Student: The target is an endosialidase from Eubacteriales, possibly one domain of it.
Target: MPVIEEIIRKNDDNSLSFGNYKLDKKTKVLDFLVDDSKYKAKSFREVTKLKKDGKLVYESIPGTVIHNFITNEHKTTFNIEGYANTQITLELTPKQTYEFKVDDEVVALIKATPTGKINLTIEATDDPKFIELNKK
Starting binder, 89 residues: NLSSDSVIEIIQFLESLGQSFVESKDYGKAKEIIKVLLRLYKELKKAGHYQANYIKRLIADYYQIIKADGGNYPELEKELKKYGVFEDD

Backbone model:
Amino acid sequence: MPVIEEIIRKNDDNSLSFGNYKLDKKTKVLDFLVDDSKYKAKSFREVTKLKKDGKLVYESIPGTVIHNFITNEHKTTFNIEGYANTQITLELTPKQTYEFKVDDEVVALIKATPTGKINLTIEATDDPKFIELNKK
Amino acid sequence: NLSSDSVIEIIQFLESLGQSFVESKDYGKAKEIIKVLLRLYKELKKAGHYQANYIKRLIADYYQIIKADGGNYPELEKELKKYGVFEDD
């Protein structure tokens, strides 16, 4: 899947796509408006990060591209590509248990921290992986 | 000269311990994990390893949990501020 050259875009299905890990220098979009929310996106080779109204949504180290990011009361889903073994942090519901799936296979049950953090490690490649975190 | 995968493995081990201590509210031991993470952060940052930024976020998250639950570690907080742990870059 292509990187998002403008760092962040809203798709026709209202999901978000973001990230350009091919950039050599950090690039930011500070005021990306979707409905009543303001997103800040940052991406380059070393990081991809998304915040919504000042709150963390997604961070990866190193950089990635994320396609069709959807999060709601029940689940968070997205496609990921990158170039390295990658550490990902999501901020979801504090202390909630999620079922973590990669390409429809259950990998683990993970409980979010008291601040809502879910930490994952994924071998990101240029072959997309479909990630799901389903509330249990 | 640590490889990226070796760095991730070390971080995962320390994260496993820190998560366990925070969940069990053993904040004395969680504080000791934060100190170890801070040392690793400084070494990786000096060496230019981008995984240092993941450690920075782990430290900040663990300290936030401790502080929200009434922990009081002013000397540790001062040291974390000194090394920019709470800065968003």
């Amino acid at each position: 899947m292509p990187v998002i050259e403008e760092i962040i875009r809203k798709n026709d299905d209202n999901s978000l796509s973001f990230g350009n890990y091919k950039l050599d220098k950090k690039t930011k979009v500070l005021d990306f408006l979707v409905d009543d929310s303001k997103y800040k996106a940052k991406s380059f080779r070393e990081v991809t990060k998304l915040k919504k109204d000042g709150k963390l949504v997604y961070e990866s180290i190193p950089g990635t591209v994320i396609h069709n990011f959807i999060t709601n009361e029940h689940k968070t889903t997205f496609n990921i590509e990158g170039y390295a073994n990658t550490q990902i942090t999501l901020e979801l519901t504090p202390k909630q248990t999620y079922e973590f799936k990669v390409d429809d296979e259950v990998v683990a049950l993970i409980k979010a921290t008291p601040t809502g953090k879910i930490n994952l490690t994924i071998e990101a490649t240029d072959d997309p992986k479909f990630i799901e975190l389903n509330k249990k | 000269n640590l490889s990226s995968d070796s760095v991730i493995e070390i971080i995962q081990f320390l994260e496993s311990l820190g998560q366990s201590f925070v969940e069990s509210k053993d904040y004395g031991k969680a504080k000791e994990i934060i100190k170890v993470l801070l040392r690793l952060y400084k070494e990786l940052k000096k060496a230019g390893h981008y995984q240092a930024n993941y450690i920075k976020r782990l430290i900040a998250d663990y300290y936030q949990i401790i502080k929200a639950d009434g922990g009081n570690y002013p000397e540790l907080e001062k040291e974390l501020k000194k090394y920019g742990v709470f800065e968003d870059d």
Nothing here was measured: the structures are computed, and each verdict on binding is read from a predicted interface. The first mutant is E15S/D61Y. On the binder's helix 1, E15 hydrogen-bonds to the target's N119; on helix 3, D61 hydrogen-bonds to T115 and forms a salt bridge with K117. What happens?

Tutor: It is expected to be a much weaker binder, so the start remains the running best. The model settles on no reliable pose, so there are no new contacts to read. A likely factor is charge: Y61 cannot form a salt bridge with K117. The swaps came together, so neither can be blamed alone.

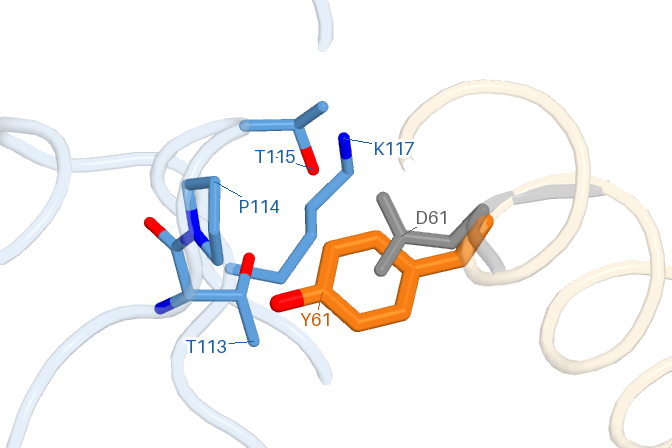
D61Y, old side chain gray and new one orange, laid onto the earlier design's pose, with target residues T113, P114, T115 and K117 in blue. Each close-up shows one of several predicted models, with close polar atoms joined by dashes; only those that persist from model to model count as bonds in the text.

Student: Next is D61Q/D89N. D89 sits in the binder's C-terminal loop, where its backbone hydrogen-bonds to K26 and K42. Does a milder change at 61 fare differently?

Tutor: No, the predicted effect is strongly negative, and the running best stays. Again no pose is trustworthy. Q61 is polar but uncharged, so K117 probably loses its ionic partner. What N89 contributes is unclear.

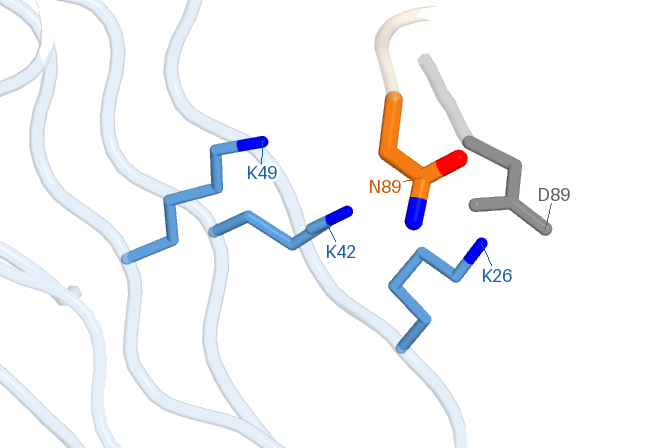
D89N laid onto the earlier design's pose, with target residues K26, K42 and K49.

Student: Y50V/Y54F changes two tyrosines on helix 3. Y50 rests against E46, I61 and P62 of the target, and Y54 against Q87. What does losing both hydroxyls do?

Tutor: This mutant comes out ahead in the prediction and becomes the running best. V50 keeps E46 and I61 but gives up P62, while F54 keeps Q87 and adds N119. Perhaps this patch favors side chains without a polar group to bury, though the two swaps share the credit.

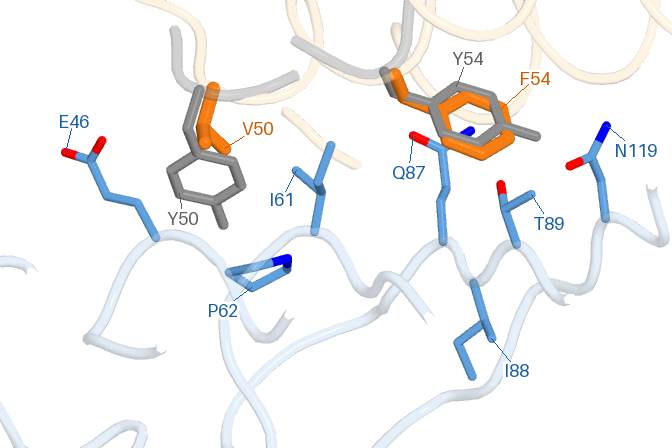
Y50V and Y54F, with target residues E46, I61, P62, Q87, I88, T89 and N119.

Student: Now F54Q/I65L, both on helix 3. F54 touches Q87 and N119, and I65 lies against P114.

Tutor: It is predicted to bind far more weakly, so both swaps are dropped. The model offers no dependable pose. Q54 replaces a hydrophobic ring with a polar chain, which is the likelier problem; I65L is a subtle change whose share can't be separated.

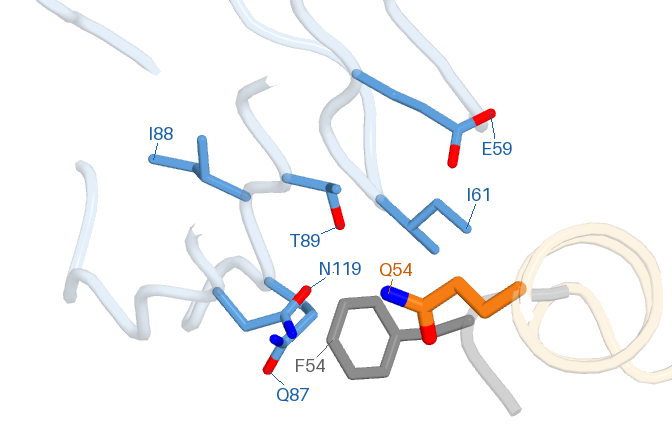
F54Q, with target residues E59, I61, Q87, I88, T89 and N119.

Student: What if 54 stays hydrophobic? E15R/V22A/F54L does that. E15 still bonds to N119, F54 touches Q87 and N119, and V22 on helix 1 has no lasting contact.

Tutor: This one is predicted to be strongly deleterious, and the running best is unchanged. Once more, the new contacts can't be read. L54 is greasy but not aromatic, so the flat ring itself may matter. R15 also reverses a charge, and three swaps at once leave the cause open.

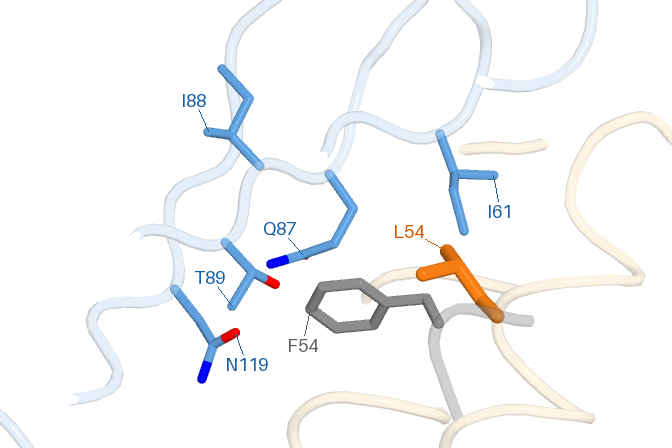
F54L, with target residues I61, Q87, I88, T89 and N119.

Student: I8W/D88E is next. I8, on helix 1, sits against N85 and Q87; D88, in the end loop, forms salt bridges with K49 and K51. Is a bigger ring at 8 useful?

Tutor: Not according to the model, which expects a much weaker binder; the running best stands. W8 touches I61 and Q87 but leaves N85, and E88 keeps only K51. Nearby, D5 loses its hydrogen bond to N85, and E15 and Q64 lose contact with N119 and T115. Tryptophan's bulk may be pushing neighbors away, though D88E could share the blame.

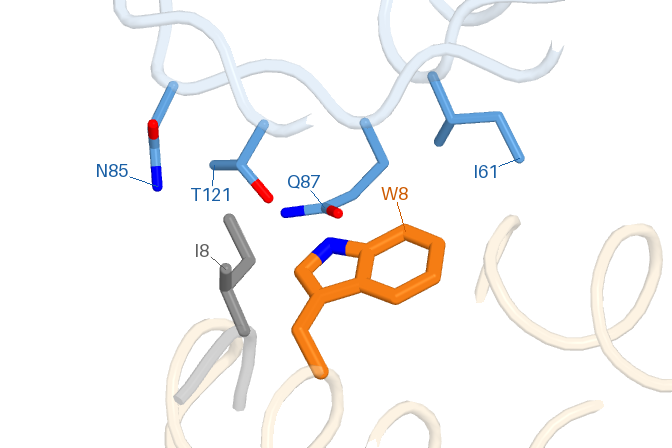
I8W, with target residues I61, N85, Q87 and T121.

Student: V50Q/I65D puts polar groups at two hydrophobic positions. V50 touches E46 and I61, and I65 touches P114. Could new hydrogen bonds pay for that?

Tutor: The mutant comes out behind in the prediction, so it is not carried forward. The bonds do form: Q50 to E46 and Y83, D65 to T113 and T115. D69 even gains a salt bridge with K95. The likely lesson is that extra polar contacts don't repay the loss of hydrophobic ones here.

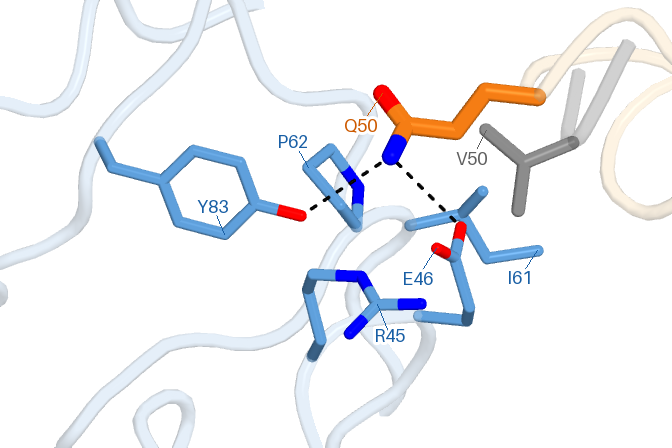
V50Q, with target residues R45, E46, I61, P62 and Y83.

Student: V22A/D61E keeps the negative charge at 61. V22 has no lasting contact, while D61 lies against K117 and forms a salt bridge with it.

Tutor: Even so, it is predicted to bind more weakly, and D61 stays. E61 hydrogen-bonds to T113 and T115 but no longer pairs with K117. Glutamate is longer than aspartate, which may carry its charge past the lysine. A22 still touches nothing steadily, so its part is uncertain.

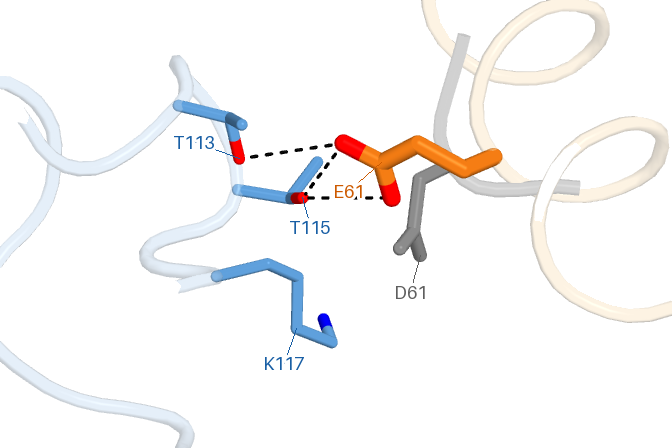
D61E, with target residues T113, T115 and K117.

Student: K25E/N53L/D89I is a triple. K25, in the loop after helix 1, has no steady contact; N53, on helix 3, just grazes I61; D89 forms backbone hydrogen bonds to K28 and K42 and a salt bridge with K42.

Tutor: The predicted effect is positive, and this is the new running best. L53 now rests against I61, and F54 reaches I61 too, though V50 lets go of it. I89 keeps backbone hydrogen bonds, now to K26 and K42, and Q19 gains one to the backbone of K111. A hydrophobic L53 plausibly suits I61, but the credit belongs to the trio.

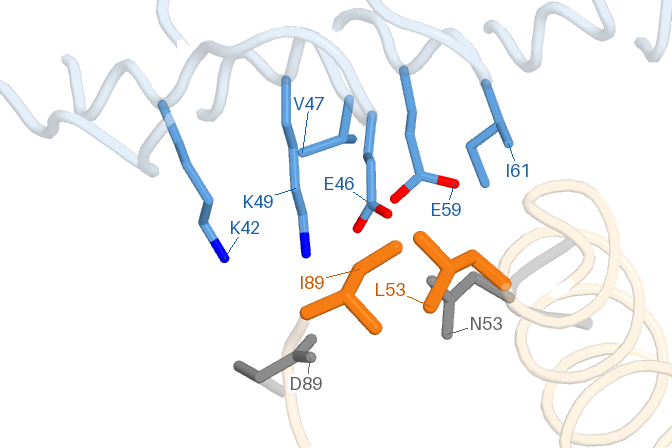
D89I and N53L, with target residues K42, E46, V47, K49, E59 and I61.

Student: Back to helix 1 with Q12R/E15P. Q12 hydrogen-bonds to T121, and E15 bonds to N119 and lies against it.

Tutor: That is expected to be a weaker binder, so neither swap is kept. R12 merely brushes T121, and P15 has no steady contact. I8 loses Q87 and D5 loses its bond to N85, while I11, Q51 and I89 pick up contacts with Q87, I61 and V47. Proline's nonpolar side chain can't replace the bond to N119, a probable part of the loss.

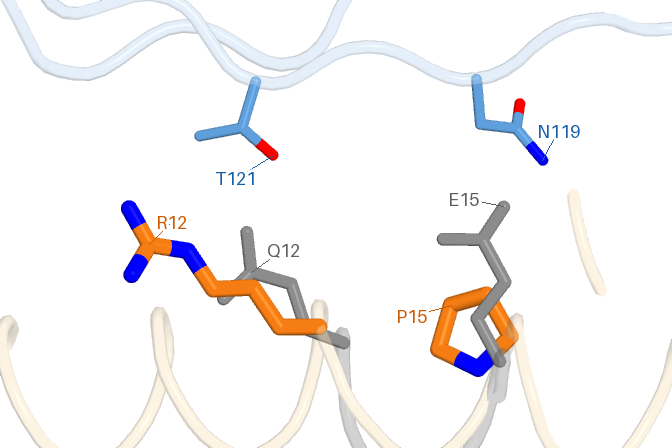
Q12R and E15P, with target residues N119 and T121.

Student: Then Q12E/L53Y/F54V. Q12 bonds to T121, L53 sits against I61, and F54 touches I61, Q87 and N119.

Tutor: The predicted effect is strongly negative, and the running best holds. Many contacts survive: E12 still bonds to T121, and Y53 still meets I61. V54 keeps I61 and Q87 but loses N119, as a smaller side chain without a ring might. Q51 also loses its hydrogen bond to the backbone of I61. No single swap can be singled out.

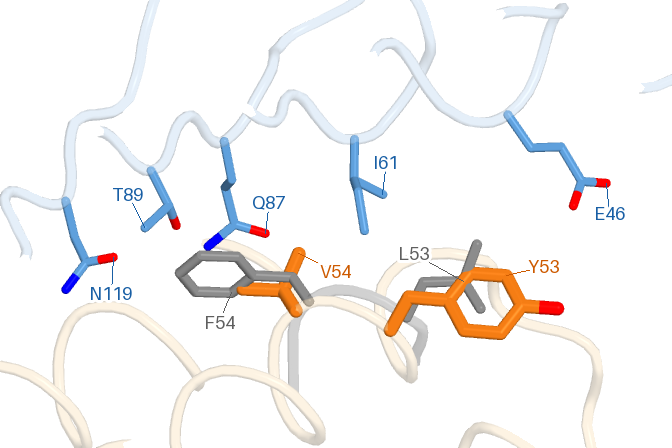
F54V and L53Y, with target residues E46, I61, Q87, T89 and N119.

Student: D5N/F54Y/D61V restores the tyrosine at 54. D5, on helix 1, hydrogen-bonds to N85; F54 touches I61, Q87 and N119; D61 pairs with K117.

Tutor: It is predicted to bind much more weakly, so all three are discarded. N5 only skims N85, and Y54 keeps I61 and Q87 without N119. V61 still lies against K117, but being uncharged it can't form the salt bridge, a likely cost.

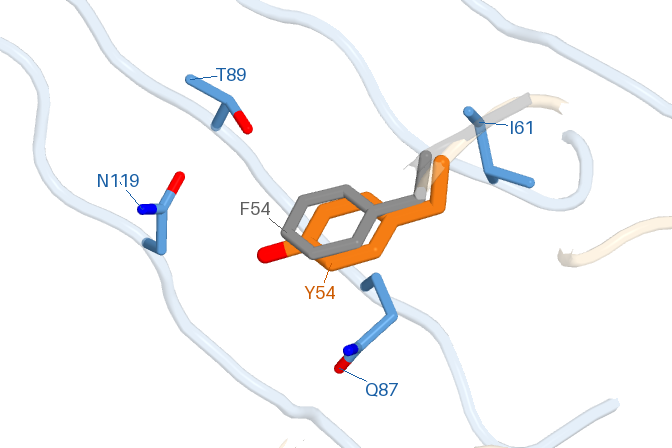
F54Y, with target residues I61, Q87, T89 and N119.

Student: F54Y returns in F54Y/D61R, with the same old contacts at both positions. Does a positive charge at 61 change the picture?

Tutor: This too is predicted to be strongly deleterious; the running best remains. Y54 now hydrogen-bonds to N119 and keeps I61 and Q87, yet that doesn't rescue the mutant. R61 lies against K117, so two positive charges probably repel each other where a salt bridge used to be.

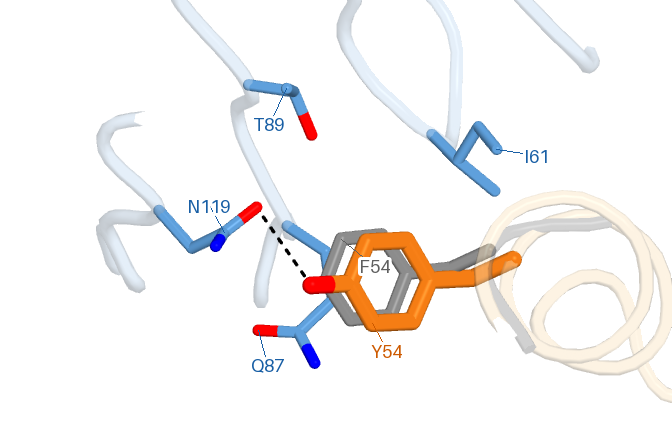
F54Y, with target residues I61, Q87, T89 and N119.

Student: V50T/F54D goes after the helix 3 patch again. V50 now touches only E46, and F54 touches I61, Q87 and N119.

Tutor: A much weaker binder is expected, and nothing is carried forward. There is no reliable pose to examine. D54 would put a charge where a hydrophobic ring sat, the more drastic of the two changes, but T50 can't be cleared.

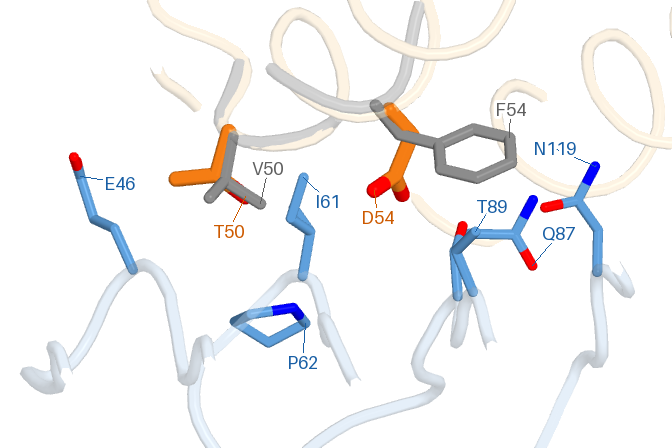
F54D and V50T laid onto the earlier design's pose, with target residues E46, I61, P62, Q87, T89 and N119.

Student: What about V50A/Q51E? V50 touches E46, and the Q51 side chain hydrogen-bonds to the backbone of I61.

Tutor: It falls far behind in the prediction, so V50 and Q51 stay. A50 just grazes I61, E51 just grazes Q87, and the bond to I61 is gone. I89 gains V47 and I61, without making up the difference. Alanine is probably too small to fill valine's place, while E51 may cost as much or more.

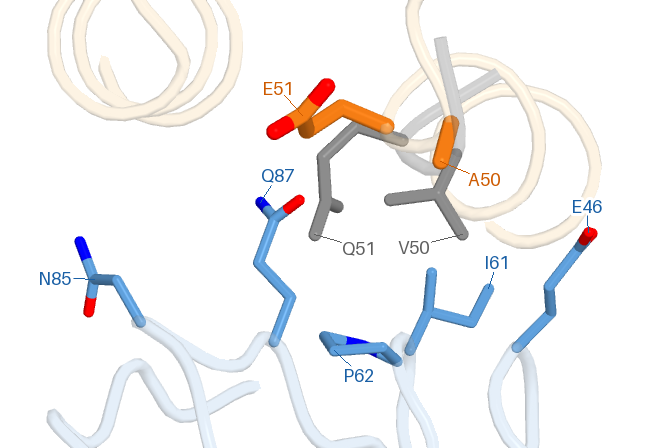
Q51E and V50A, with target residues E46, I61, P62, N85 and Q87.

Student: I11Y/E23K/I65L spans two helices. On helix 1, I11 brushes Q87 and E23 brushes K111; on helix 3, I65 lies against P114.

Tutor: The predicted effect is strongly negative, leaving the running best as it was. Y11 gains Q87 and a hydrogen bond to N119, and L65 keeps P114, but K23 holds nothing steadily. Meanwhile Q12 and E15 lose their bonds to T121 and N119. The larger Y11 may be crowding them.

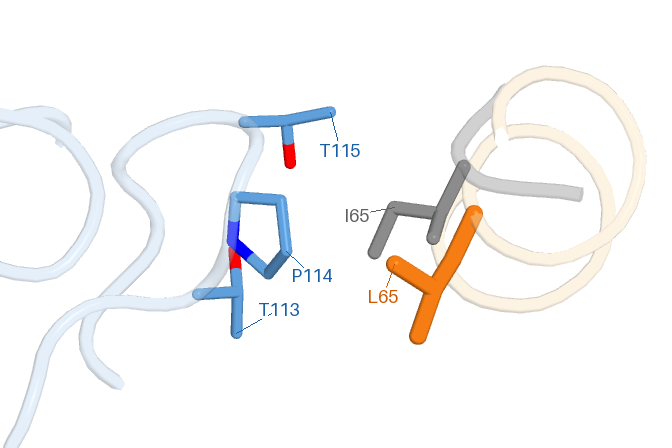
I65L, with target residues T113, P114 and T115.

Student: E23N/Q64E moves a negative charge from helix 1 to helix 3. E23 brushes K111, and Q64 sits against T115.

Tutor: This mutant is predicted to be beneficial and becomes the running best. N23 makes light contact with K111, A112, T113 and P114, and E64 stays on T115. Q12 and V22 gain contact with T121 and T113, while D5 loses its bond to N85. These shifts are small and don't clearly explain the gain.

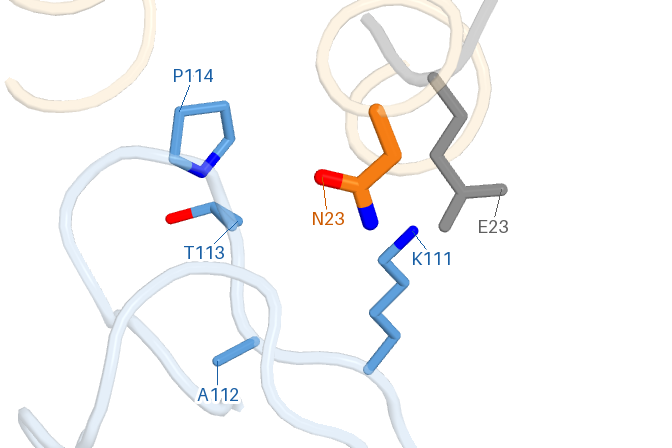
E23N, with target residues K111, A112, T113 and P114.

Student: D61I/I89L swaps one hydrophobic residue for another at 89. D61 pairs with K117; I89 has backbone hydrogen bonds to K26 and K42, and its side chain meets V47.

Tutor: It is expected to be a far weaker binder, so both swaps go. I61 touches K117 without a salt bridge, and L89 keeps only the K42 bond and loses V47. E64 does pick up a salt bridge with K117, so a missing charge there can't be the whole story. The altered shape at 89 may matter too.

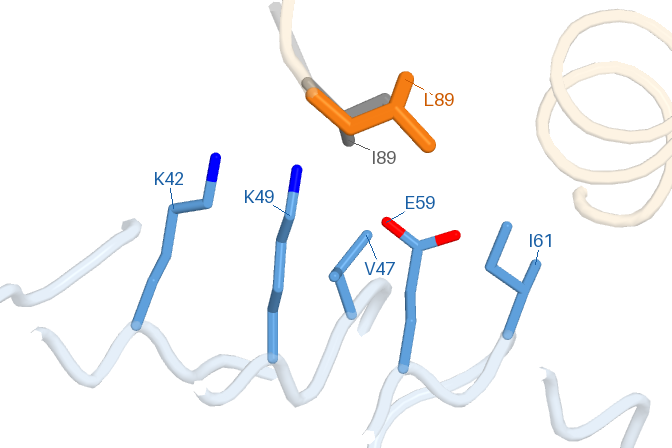
I89L, with target residues K42, V47, K49, E59 and I61.

Student: And I11H/N23L? I11 grazes Q87, and N23 lightly touches K111, A112, T113 and P114.

Tutor: It is predicted to bind more weakly, so the running best stands. H11 and L23 make firmer contacts, with Q87 and with K111 and P114. But Q12, V22 and Q51 lose T121, T113 and Q87, so the larger L23 may be disturbing its surroundings.

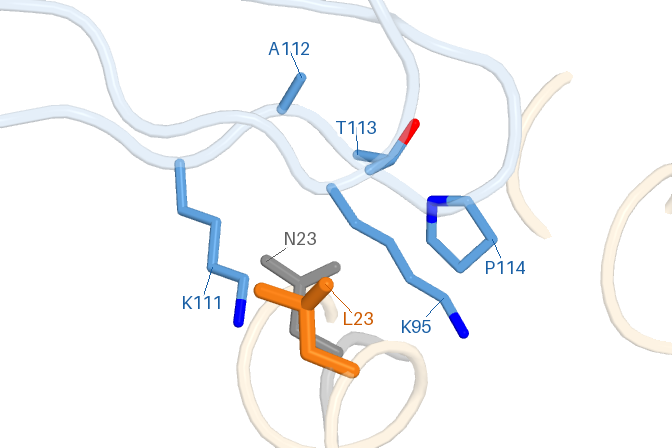
N23L, with target residues K95, K111, A112, T113 and P114.

Student: Which design is best overall, then?

Tutor: The E23N/Q64E mutant, which also carries Y50V, Y54F, K25E, N53L and D89I. It is predicted to bind much more tightly than the start, though whether it really binds is unknown.
Final binder: NLSSDSVIEIIQFLESLGQSFVNSEDYGKAKEIIKVLLRLYKELKKAGHVQALFIKRLIADYYEIIKADGGNYPELEKELKKYGVFEDI

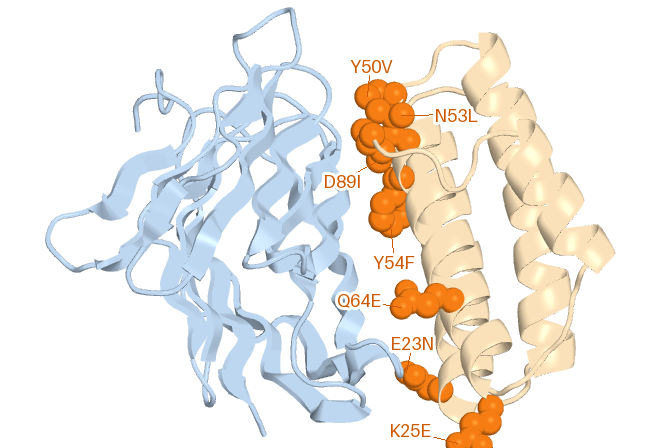
The whole final complex, target pale blue and binder pale orange, with the side chains that differ from the start shown as orange spheres.

Student: So what does this target want from a binder?

Tutor: The predictions favor a hydrophobic patch on helix 3 facing I61 and Q87. Position 54 wants phenylalanine: Q, L, V, Y and D all sit in losing mutants. Leucine at 53 suits I61, and valine is favored at 50, where Q, T and A fall behind.

Around that patch, specific polar partners seem to count. D61 pairs with K117, and every replacement tried, even glutamate, loses. E15 serves N119, Q12 serves T121, and Q51 holds the backbone of I61. I8 and I65 look best left as isoleucine, and I89 combines backbone bonds with a contact to V47.

The things to avoid are polar or charged groups in the patch, positive charge facing K117, and bulky side chains at 8 or 11. One caution covers it all: no swap was tested alone, so each lesson is a pattern across combinations, not proof for a single residue.